Student: The target is the SAV-6107-like HEPN domain-containing protein from Parenemella sanctibonifatiensis: MMANSDPEARHRIDGLLWEADQVRSVAQRHLRAYAAAVAVGDLVLTARLPGHRPGAIPLSRIWRVLCRVAPEYAEWGLFFDSLTGRHREVLDGAQPSSREADDLLRDATSFRDRVVARLHHPAYRGRQLSEQRRRLASLGW

The starting nanobody, numbered sequentially, is: QVQLQESGGGLVQPGGSLRLSCAASGSPVSDYQMGWYRQPPGKQREWVATIFTDGETIYADSVKGRFAISRDNAKNTVYLQMNDLKPEDTAVYYCNAFRGRRTSWGQGTQVTVSS

Predicted structure:
């Protein structure tokens, strides 16, 4: 049995972003900001892939899977995919600049905001059933 | 910074084919996530296809099986082969290069699918 609660996932994401903002280490800010972005990607994949569990898809694949199954986020997925190698370098001791880490934190925050807004939008929530499509259409959405 | 120039657009009948080219200068295309986007008349730009630095390709569902992205590193050029074209493929097609935070766009090439 898996804990797939949207509130729990959002709490985890918010915690990662808050921690990234608070840490003094520039490297730790970069690492936590990237981890927050991955957690946002996992939230999307939980909504789109039956049986997906957070962490089930490795970092080398997650962004490309995201692009395929959630193409409305393809620009975000491609962006974070381009940072997978840099993330590994920082894990291995590379020192990002403060600007690099702060930019990543901002980008991860923006991605979280975009996903949260869209997951609650009626048009995207109605994707599963034709009956929900008819209901949304009758409400004028 | 990489500079991109698209070519190969034009008018084609439904069911026809076109090959778009994206010639790059300033940096090797192999260092970038290279992609094609399109903007249909009166609509927002939409993602079409990407070729990653490792050579993997991915496609939007609307073009999968009809379009093929490829890269020729010797010519520093990315291609979009478009087959079985439909009127809904009518758009300005843009080449795009991503690396880190840096995004470069070409000027676009018009593709019109009409009988």
């Amino acid at each position: 049995m898996m804990a797939n609660s949207d509130p729990e996932a959002r709490h985890r994401i918010d915690g990662l972003l808050w921690e990234a903002d608070q840490v003094r280490s520039v490297a730790q800010r970069h690492l936590r900001a990237y981890a927050a972005a991955v957690a946002v990607g996992d939230l999307v994949l939980t909504a789109r892939l039956p049986g997906h569990r957070p962490g089930a898809i490795p970092l080398s694949r997650i962004w490309r899977v995201l692009c395929r199954v959630a193409p409305e986020y393809a620009e975000w997925g491609l962006f974070f995919d381009s940072l997978t190698g840099r993330h590994r370098e920082v894990l291995d001791g590379a020192q990002p600049s403060s600007r690099e880490a702060d930019d990543l934190l901002r980008d991860a925050t923006s991605f979280r905001d975009r996903v949260v807004a869209r997951l609650h939008h009626p048009a995207y929530r109605g994707r599963q059933l034709s009956e929900q499509r008819r209901r949304l259409a009758s409400l004028g959405w | 910074q990489v500079q991109l120039q698209e070519s190969g657009g034009g008018l084609v009948q439904p069911g026809g084919s076109l090959r778009l080219s994206c010639a790059a200068s300033g940096s090797p295309v192999s260092d970038y996530q290279m992609g094609w986007y399109r903007q249909p008349p009166g609509k927002q730009r939409e993602w079409v296809a990407t070729i990653f630095t490792d050579g993997e390709t991915i496609y939007a569902d609307s073009v999968k099986g009809r379009f093929a992205i490829s890269r020729d590193n010797a010519k520093n050029t990315v291609y979009l082969q478009m087959n079985d074209l439909k009127p809904e493929d009518t758009a300005v097609y843009y080449c795009n290069a991503f690396r880190g935070r840096r995004t470069s766009w070409g000027q676009g090439t018009q593709v019109t699918v009409s009988s």

Tutor: All structures and outcomes here are computational predictions of the interface, not measurements.

Student: What do F52E and R101K do to the binder? Its F52, in CDR2, packs against target R64 and L78. Its R101, in CDR3, touches target F79 and D103 and forms a salt bridge with D107.

Tutor: The variant is predicted to bind much more weakly, and no reliable pose emerges. Lysine keeps the charge, but glutamate may suit the greasy L78 poorly.

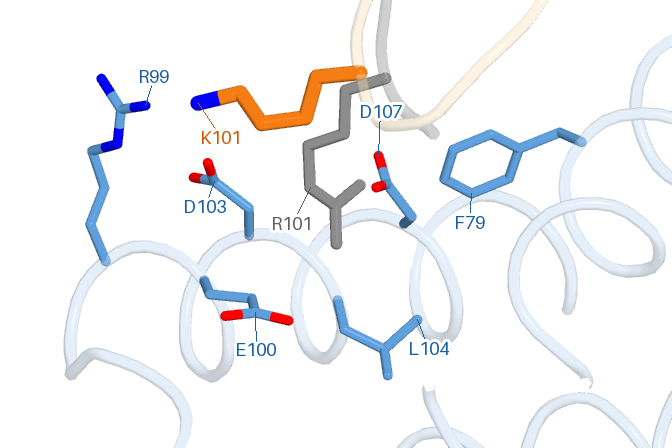
R101K overlaid on the baseline pose near target F79, D103 and D107, with the old side chain gray, the new orange and the target blue. Each close-up shows one of several predicted models, with close polar atoms joined by dashes; only those that persist from model to model count as bonds in the text.

Student: And E56Q with I58D? In CDR2, E56 pairs with target R61 and R64, while I58 rests against target C67 and R68.

Tutor: The calculation strongly disfavors them and cannot place the binder confidently. Losing both a negative charge and a hydrophobic contact could explain it.

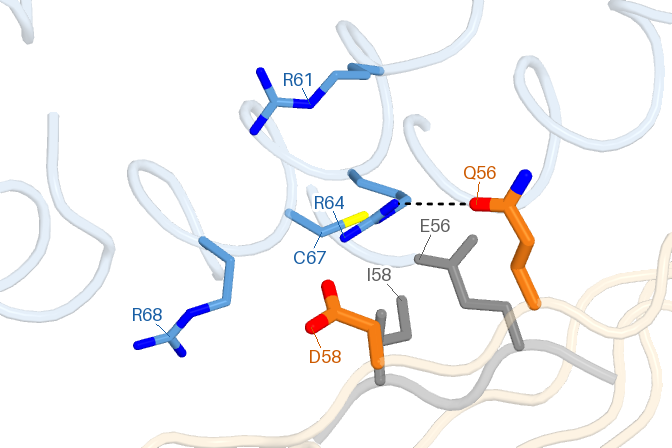
E56Q and I58D beside target R61, R64, C67 and R68.

Student: Q33, in CDR1, hydrogen-bonds to the backbone of target L78, and G100, in CDR3, grazes target F79 and S82. How about Q33F with G100R?

Tutor: They are predicted to be highly deleterious, leaving the pose uncertain. Phenylalanine cannot make that hydrogen bond, and arginine may crowd the glycine's site.

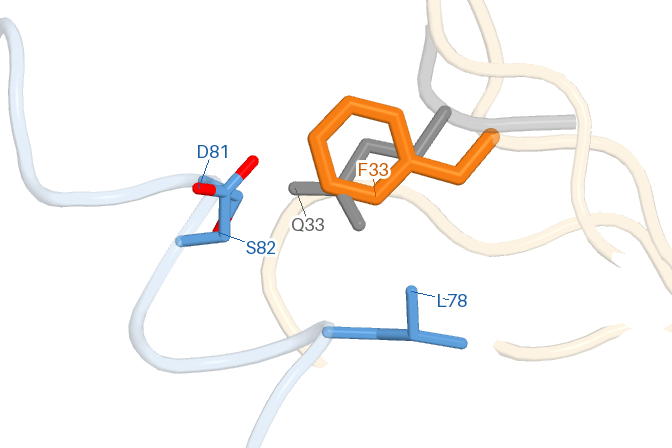
Q33F beside target L78, D81 and S82.

Student: What if F52A replaces the ring against target R64 and L78, again with R101K?

Tutor: Predicted binding is far weaker, with no dependable pose. Alanine probably leaves a gap, though R101K could be costly too.

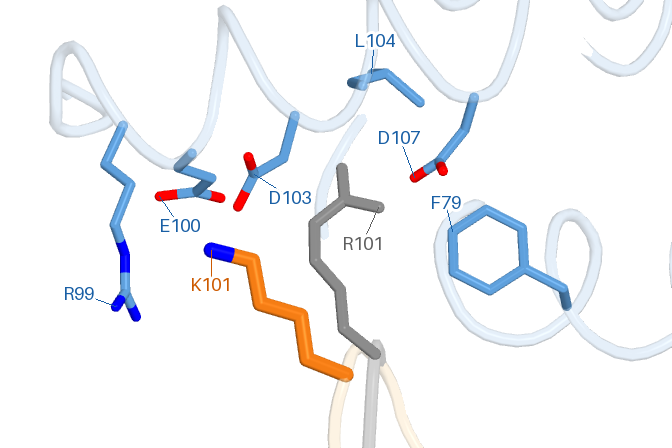
R101K overlaid on the baseline pose near target F79, D103 and D107.

Student: How does Q33A with R101N fare, changing the partners of target L78 and D107?

Tutor: It is predicted to bind more weakly. The pose shifts, A33 has no consistent contact, and N101 touches only target F79. The lost hydrogen bond and salt bridge are plausible causes.

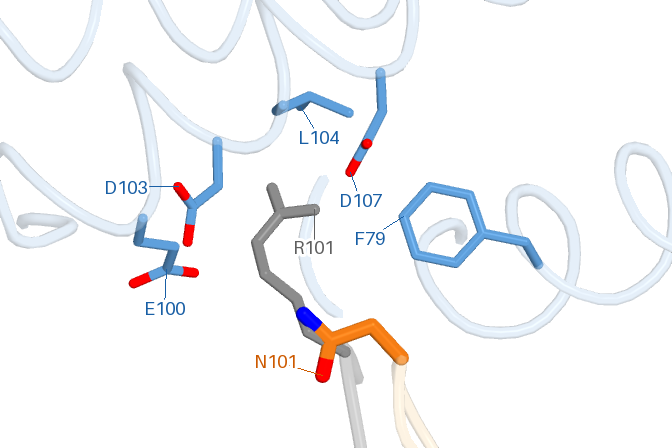
R101N near target F79, D103 and D107.

Student: And Q33F with I58S, at the contacts with target L78, C67 and R68?

Tutor: That is heavily disfavored by the calculation, without a trustworthy pose. Serine offers less packing surface than isoleucine, but Q33F may share the blame.

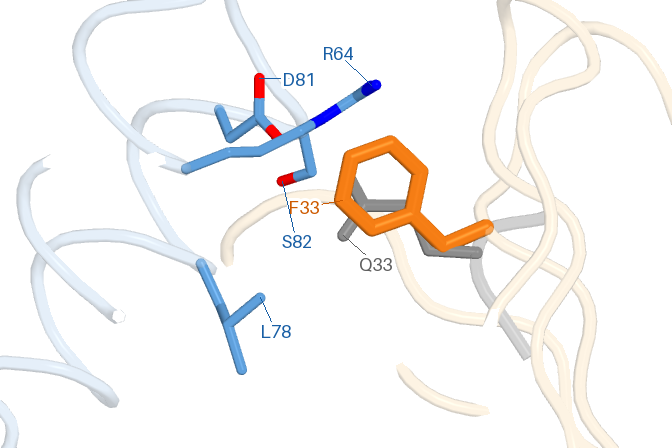
Q33F near target R64, L78, D81 and S82.

Student: What about F52E with R101S, replacing the ring on target L78 and the arginine at target D107?

Tutor: Much weaker binding is predicted, and the placement is unresolved. Aromatic packing and a salt bridge are probably lost together.

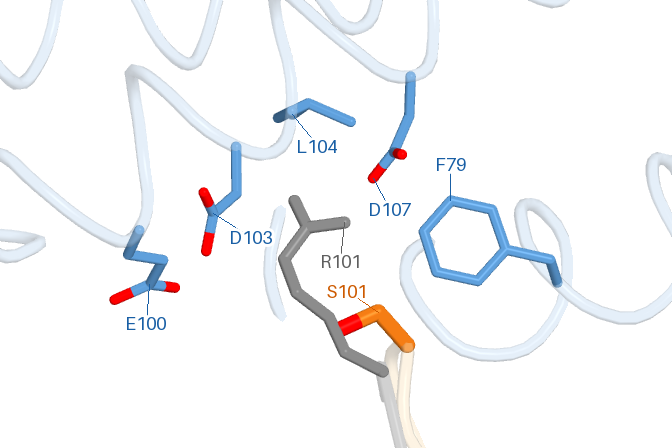
R101S overlaid on the baseline pose near target F79, D103 and D107.

Student: Suppose Q33D and R101I replace the residues contacting target L78 and D107.

Tutor: The predicted effect is severely deleterious, with no convincing pose. Aspartate might repel nearby target D81, and isoleucine cannot pair with an acid.

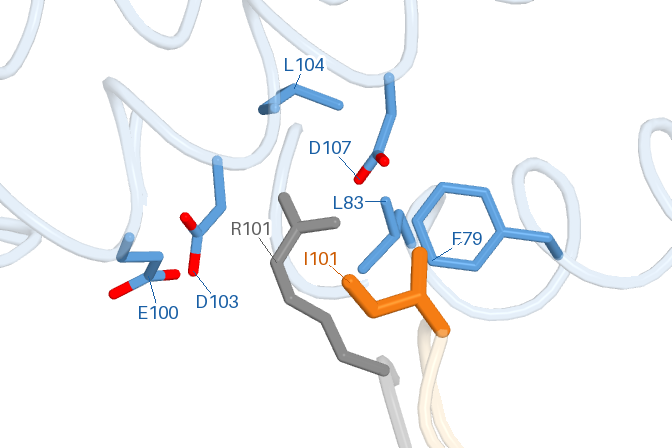
R101I overlaid on the baseline pose near target F79, L83 and D107.

Student: And G100S with R101F, where CDR3 meets target F79, S82, D103 and D107?

Tutor: The calculation strongly disfavors this variant and settles on no pose. An aromatic ring may be a poor substitute for positive charge beside those aspartates.

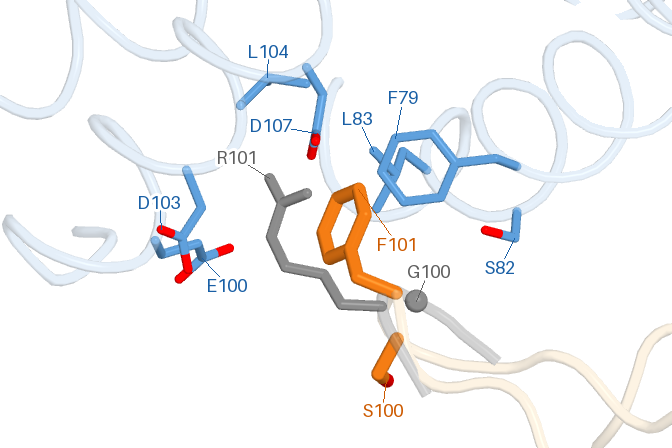
G100S and R101F overlaid on the baseline pose near target F79, S82 and D107.

Student: F52 and D54 both contact target R64, D54 through a salt bridge. What do F52W and D54Q do?

Tutor: They are predicted to weaken binding greatly, and the pose is unreliable. Tryptophan may be too bulky, while glutamine lacks the charge.

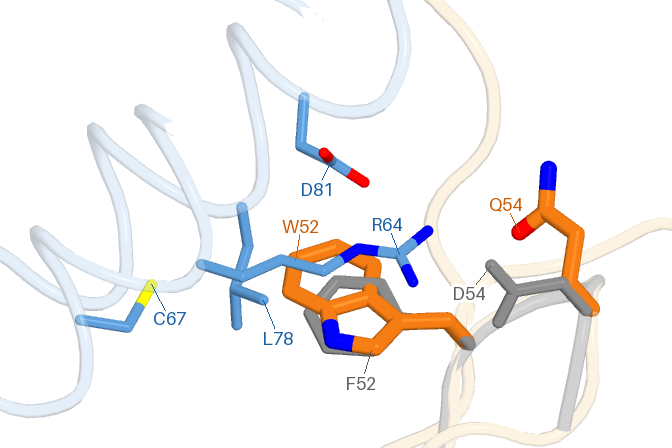
F52W and D54Q overlaid on the baseline pose near target R64, L78 and D81.

Student: How about Q33H with T57I? Q33 bonds to the target L78 backbone, and T57, in CDR2, has no regular target contact.

Tutor: This variant is predicted to bind more tightly and becomes the baseline. H33 hydrogen-bonds to target D81 and packs against D81 and S82. Binder Y37 gains contact with target L78, and binder F98 and W105 with target E75, while binder W47 leaves target P71. Histidine's polar ring may supply both packing and bonding. I57 still makes no steady contact, but an indirect contribution is possible.

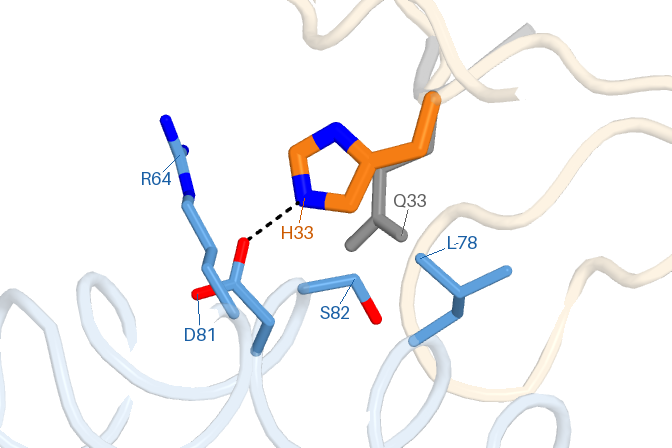
Q33H beside target L78, D81 and S82.

Student: Now I58 packs against target R68, and the G100 backbone hydrogen-bonds to target S82. What of I58R with G100L?

Tutor: Predicted binding drops sharply, with no credible pose. Arginine may repel R68, and leucine may obstruct the backbone's close approach.

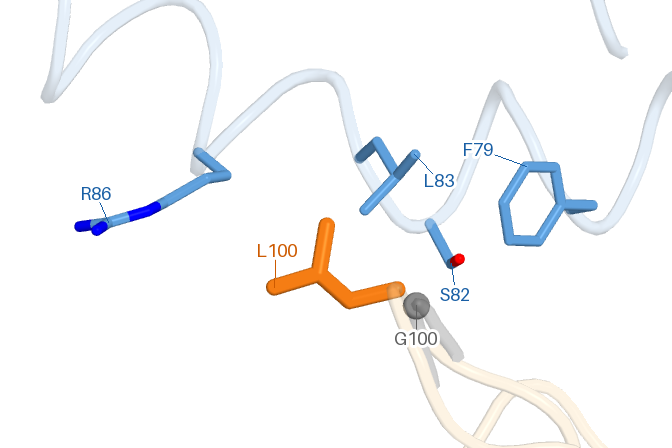
G100L overlaid on the baseline pose near target F79, S82 and L83.

Student: And R102D with T103N, at binder CDR3 positions without steady target contacts?

Tutor: The pair is predicted to be beneficial and joins the baseline. Neither new residue engages the target. Binder W47 regains target P71, and binder R101 loses its packing on target F79, so the contacts don't clearly explain the gain.

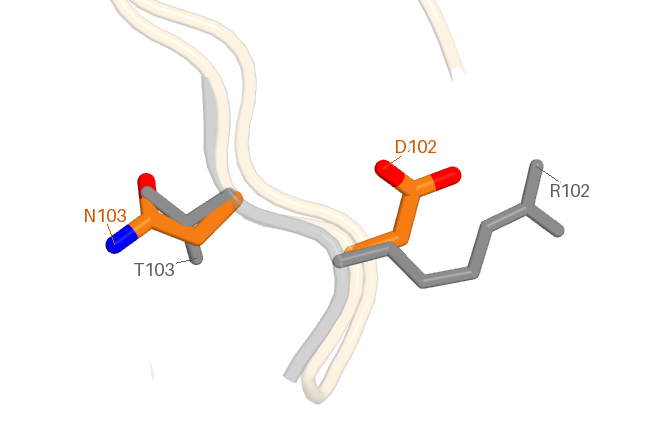
R102D and T103N, with no target residue close enough to draw.

Student: E56 pairs with target R61 and R64. R101 now pairs with target D103 and D107, close to the like-charged R106. What about E56W with R101D?

Tutor: The calculation disfavors them by a wide margin, and the pose is in doubt. Both sites lose their complementary charge, and D101 would probably repel the aspartates.

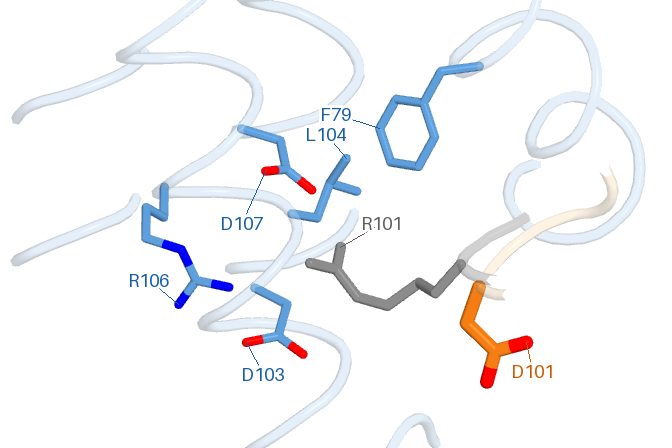
R101D near target D103, R106 and D107.

Student: And G100S with R101V, at the bond to target S82 and the bridges to target D103 and D107?

Tutor: They are predicted to bind far more weakly. The pose shifts, S100 only brushes target S82 and L83, and V101 has no lasting contact. Binder Y37 loses target L78, and binder F98 and W105 lose target E75. Removing the loop's polar anchors may unsettle the wider interface.

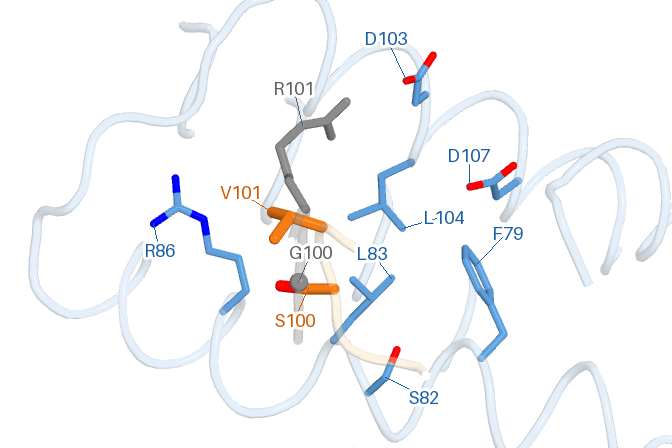
G100S and R101V near target S82, L83, D103 and D107.

Student: Y59, in CDR2, grazes target R68, while F98, in CDR3, packs against target E75, L78 and F79. How do Y59F and F98I fare?

Tutor: The calculation favors them, making this the new baseline. F59 still just brushes R68, I98 packs only against F79, and binder Y37 loses target L78. A smaller hydrophobic side chain may fit better at 98, but the contacts don't establish that.

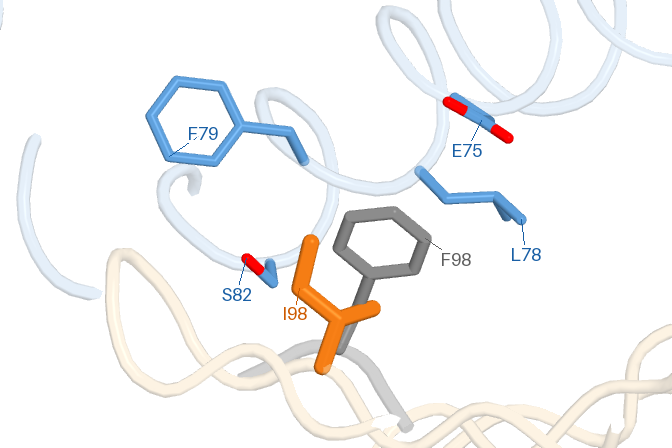
F98I beside target E75, L78 and F79.

Student: What about E56D, shortening the partner of target R61 and R64, with F59Y restoring tyrosine beside target R68?

Tutor: That is predicted to be neutral, so the baseline stays. D56 keeps the bridge to R64 but loses R61, binder I58 gains contact with R64, and Y59 still grazes R68. Pairing with R64 may suffice, unless the mutations offset each other.

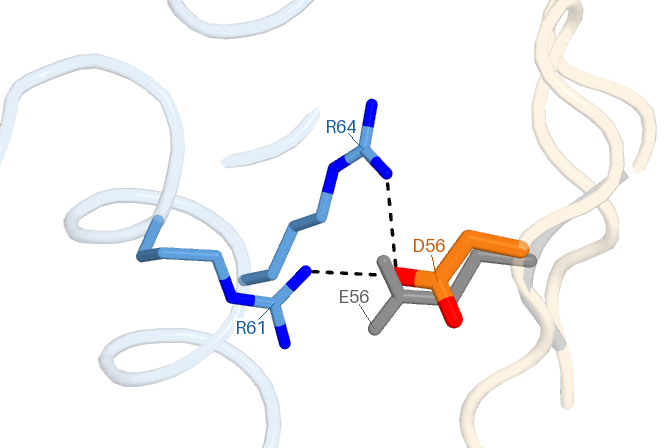
E56D beside target R61 and R64.

Student: And T50I with D54F? In CDR2, T50 packs against target L78, and D54 pairs with target R64.

Tutor: The variant is predicted to be strongly deleterious and has no well-defined pose. Phenylalanine cannot form the salt bridge, and isoleucine may crowd L78.

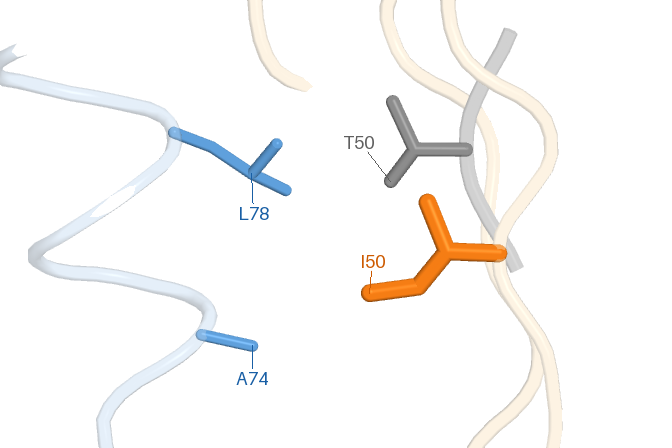
T50I beside target A74 and L78.

Student: Which design is best overall?

Tutor: The one carrying Q33H, T57I, Y59F, F98I, R102D and T103N. It has a confidently modelled interface and is predicted to bind much more tightly than the start: QVQLQESGGGLVQPGGSLRLSCAASGSPVSDYHMGWYRQPPGKQREWVATIFTDGEIIFADSVKGRFAISRDNAKNTVYLQMNDLKPEDTAVYYCNAIRGRDNSWGQGTQVTVSS

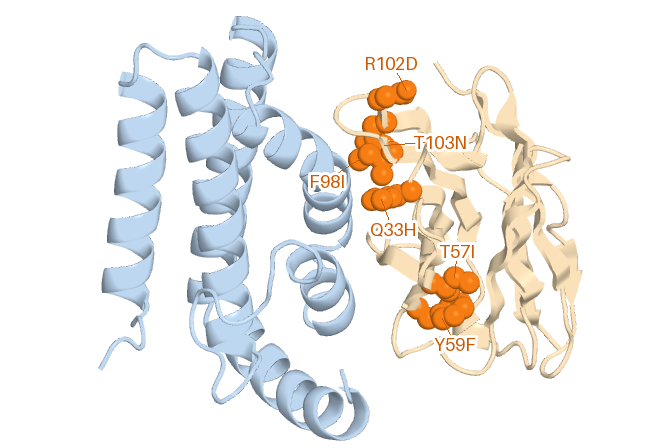
The final complex, with the target pale blue, the binder pale orange and the changed side chains as orange spheres.

Student: What does this target want from a binder?

Tutor: The predictions favor a hydrophobic center flanked by complementary charges. In the center, binder T50 and F52 cover target L78, I98 meets F79, and W47 and I58 pack around C67. Binder H33 offers a polar ring to target D81 and S82, and the small G100 bonds to S82 through its backbone.

Around that, the predictions favor acids at binder positions 54 and 56 facing target R64, and arginine at 101 facing target D103 and D107. The framework helps too: binder Y37, R45 and W105 meet target E75, and binder D61 pairs with target R135.

Avoid removing the charges at 54, 56 or 101, replacing F52, putting polar or charged residues at 58, or enlarging G100. At 33, variants with phenylalanine, alanine or aspartate are all disfavored. Because every mutation comes in a pair, these preferences for single positions remain inferences.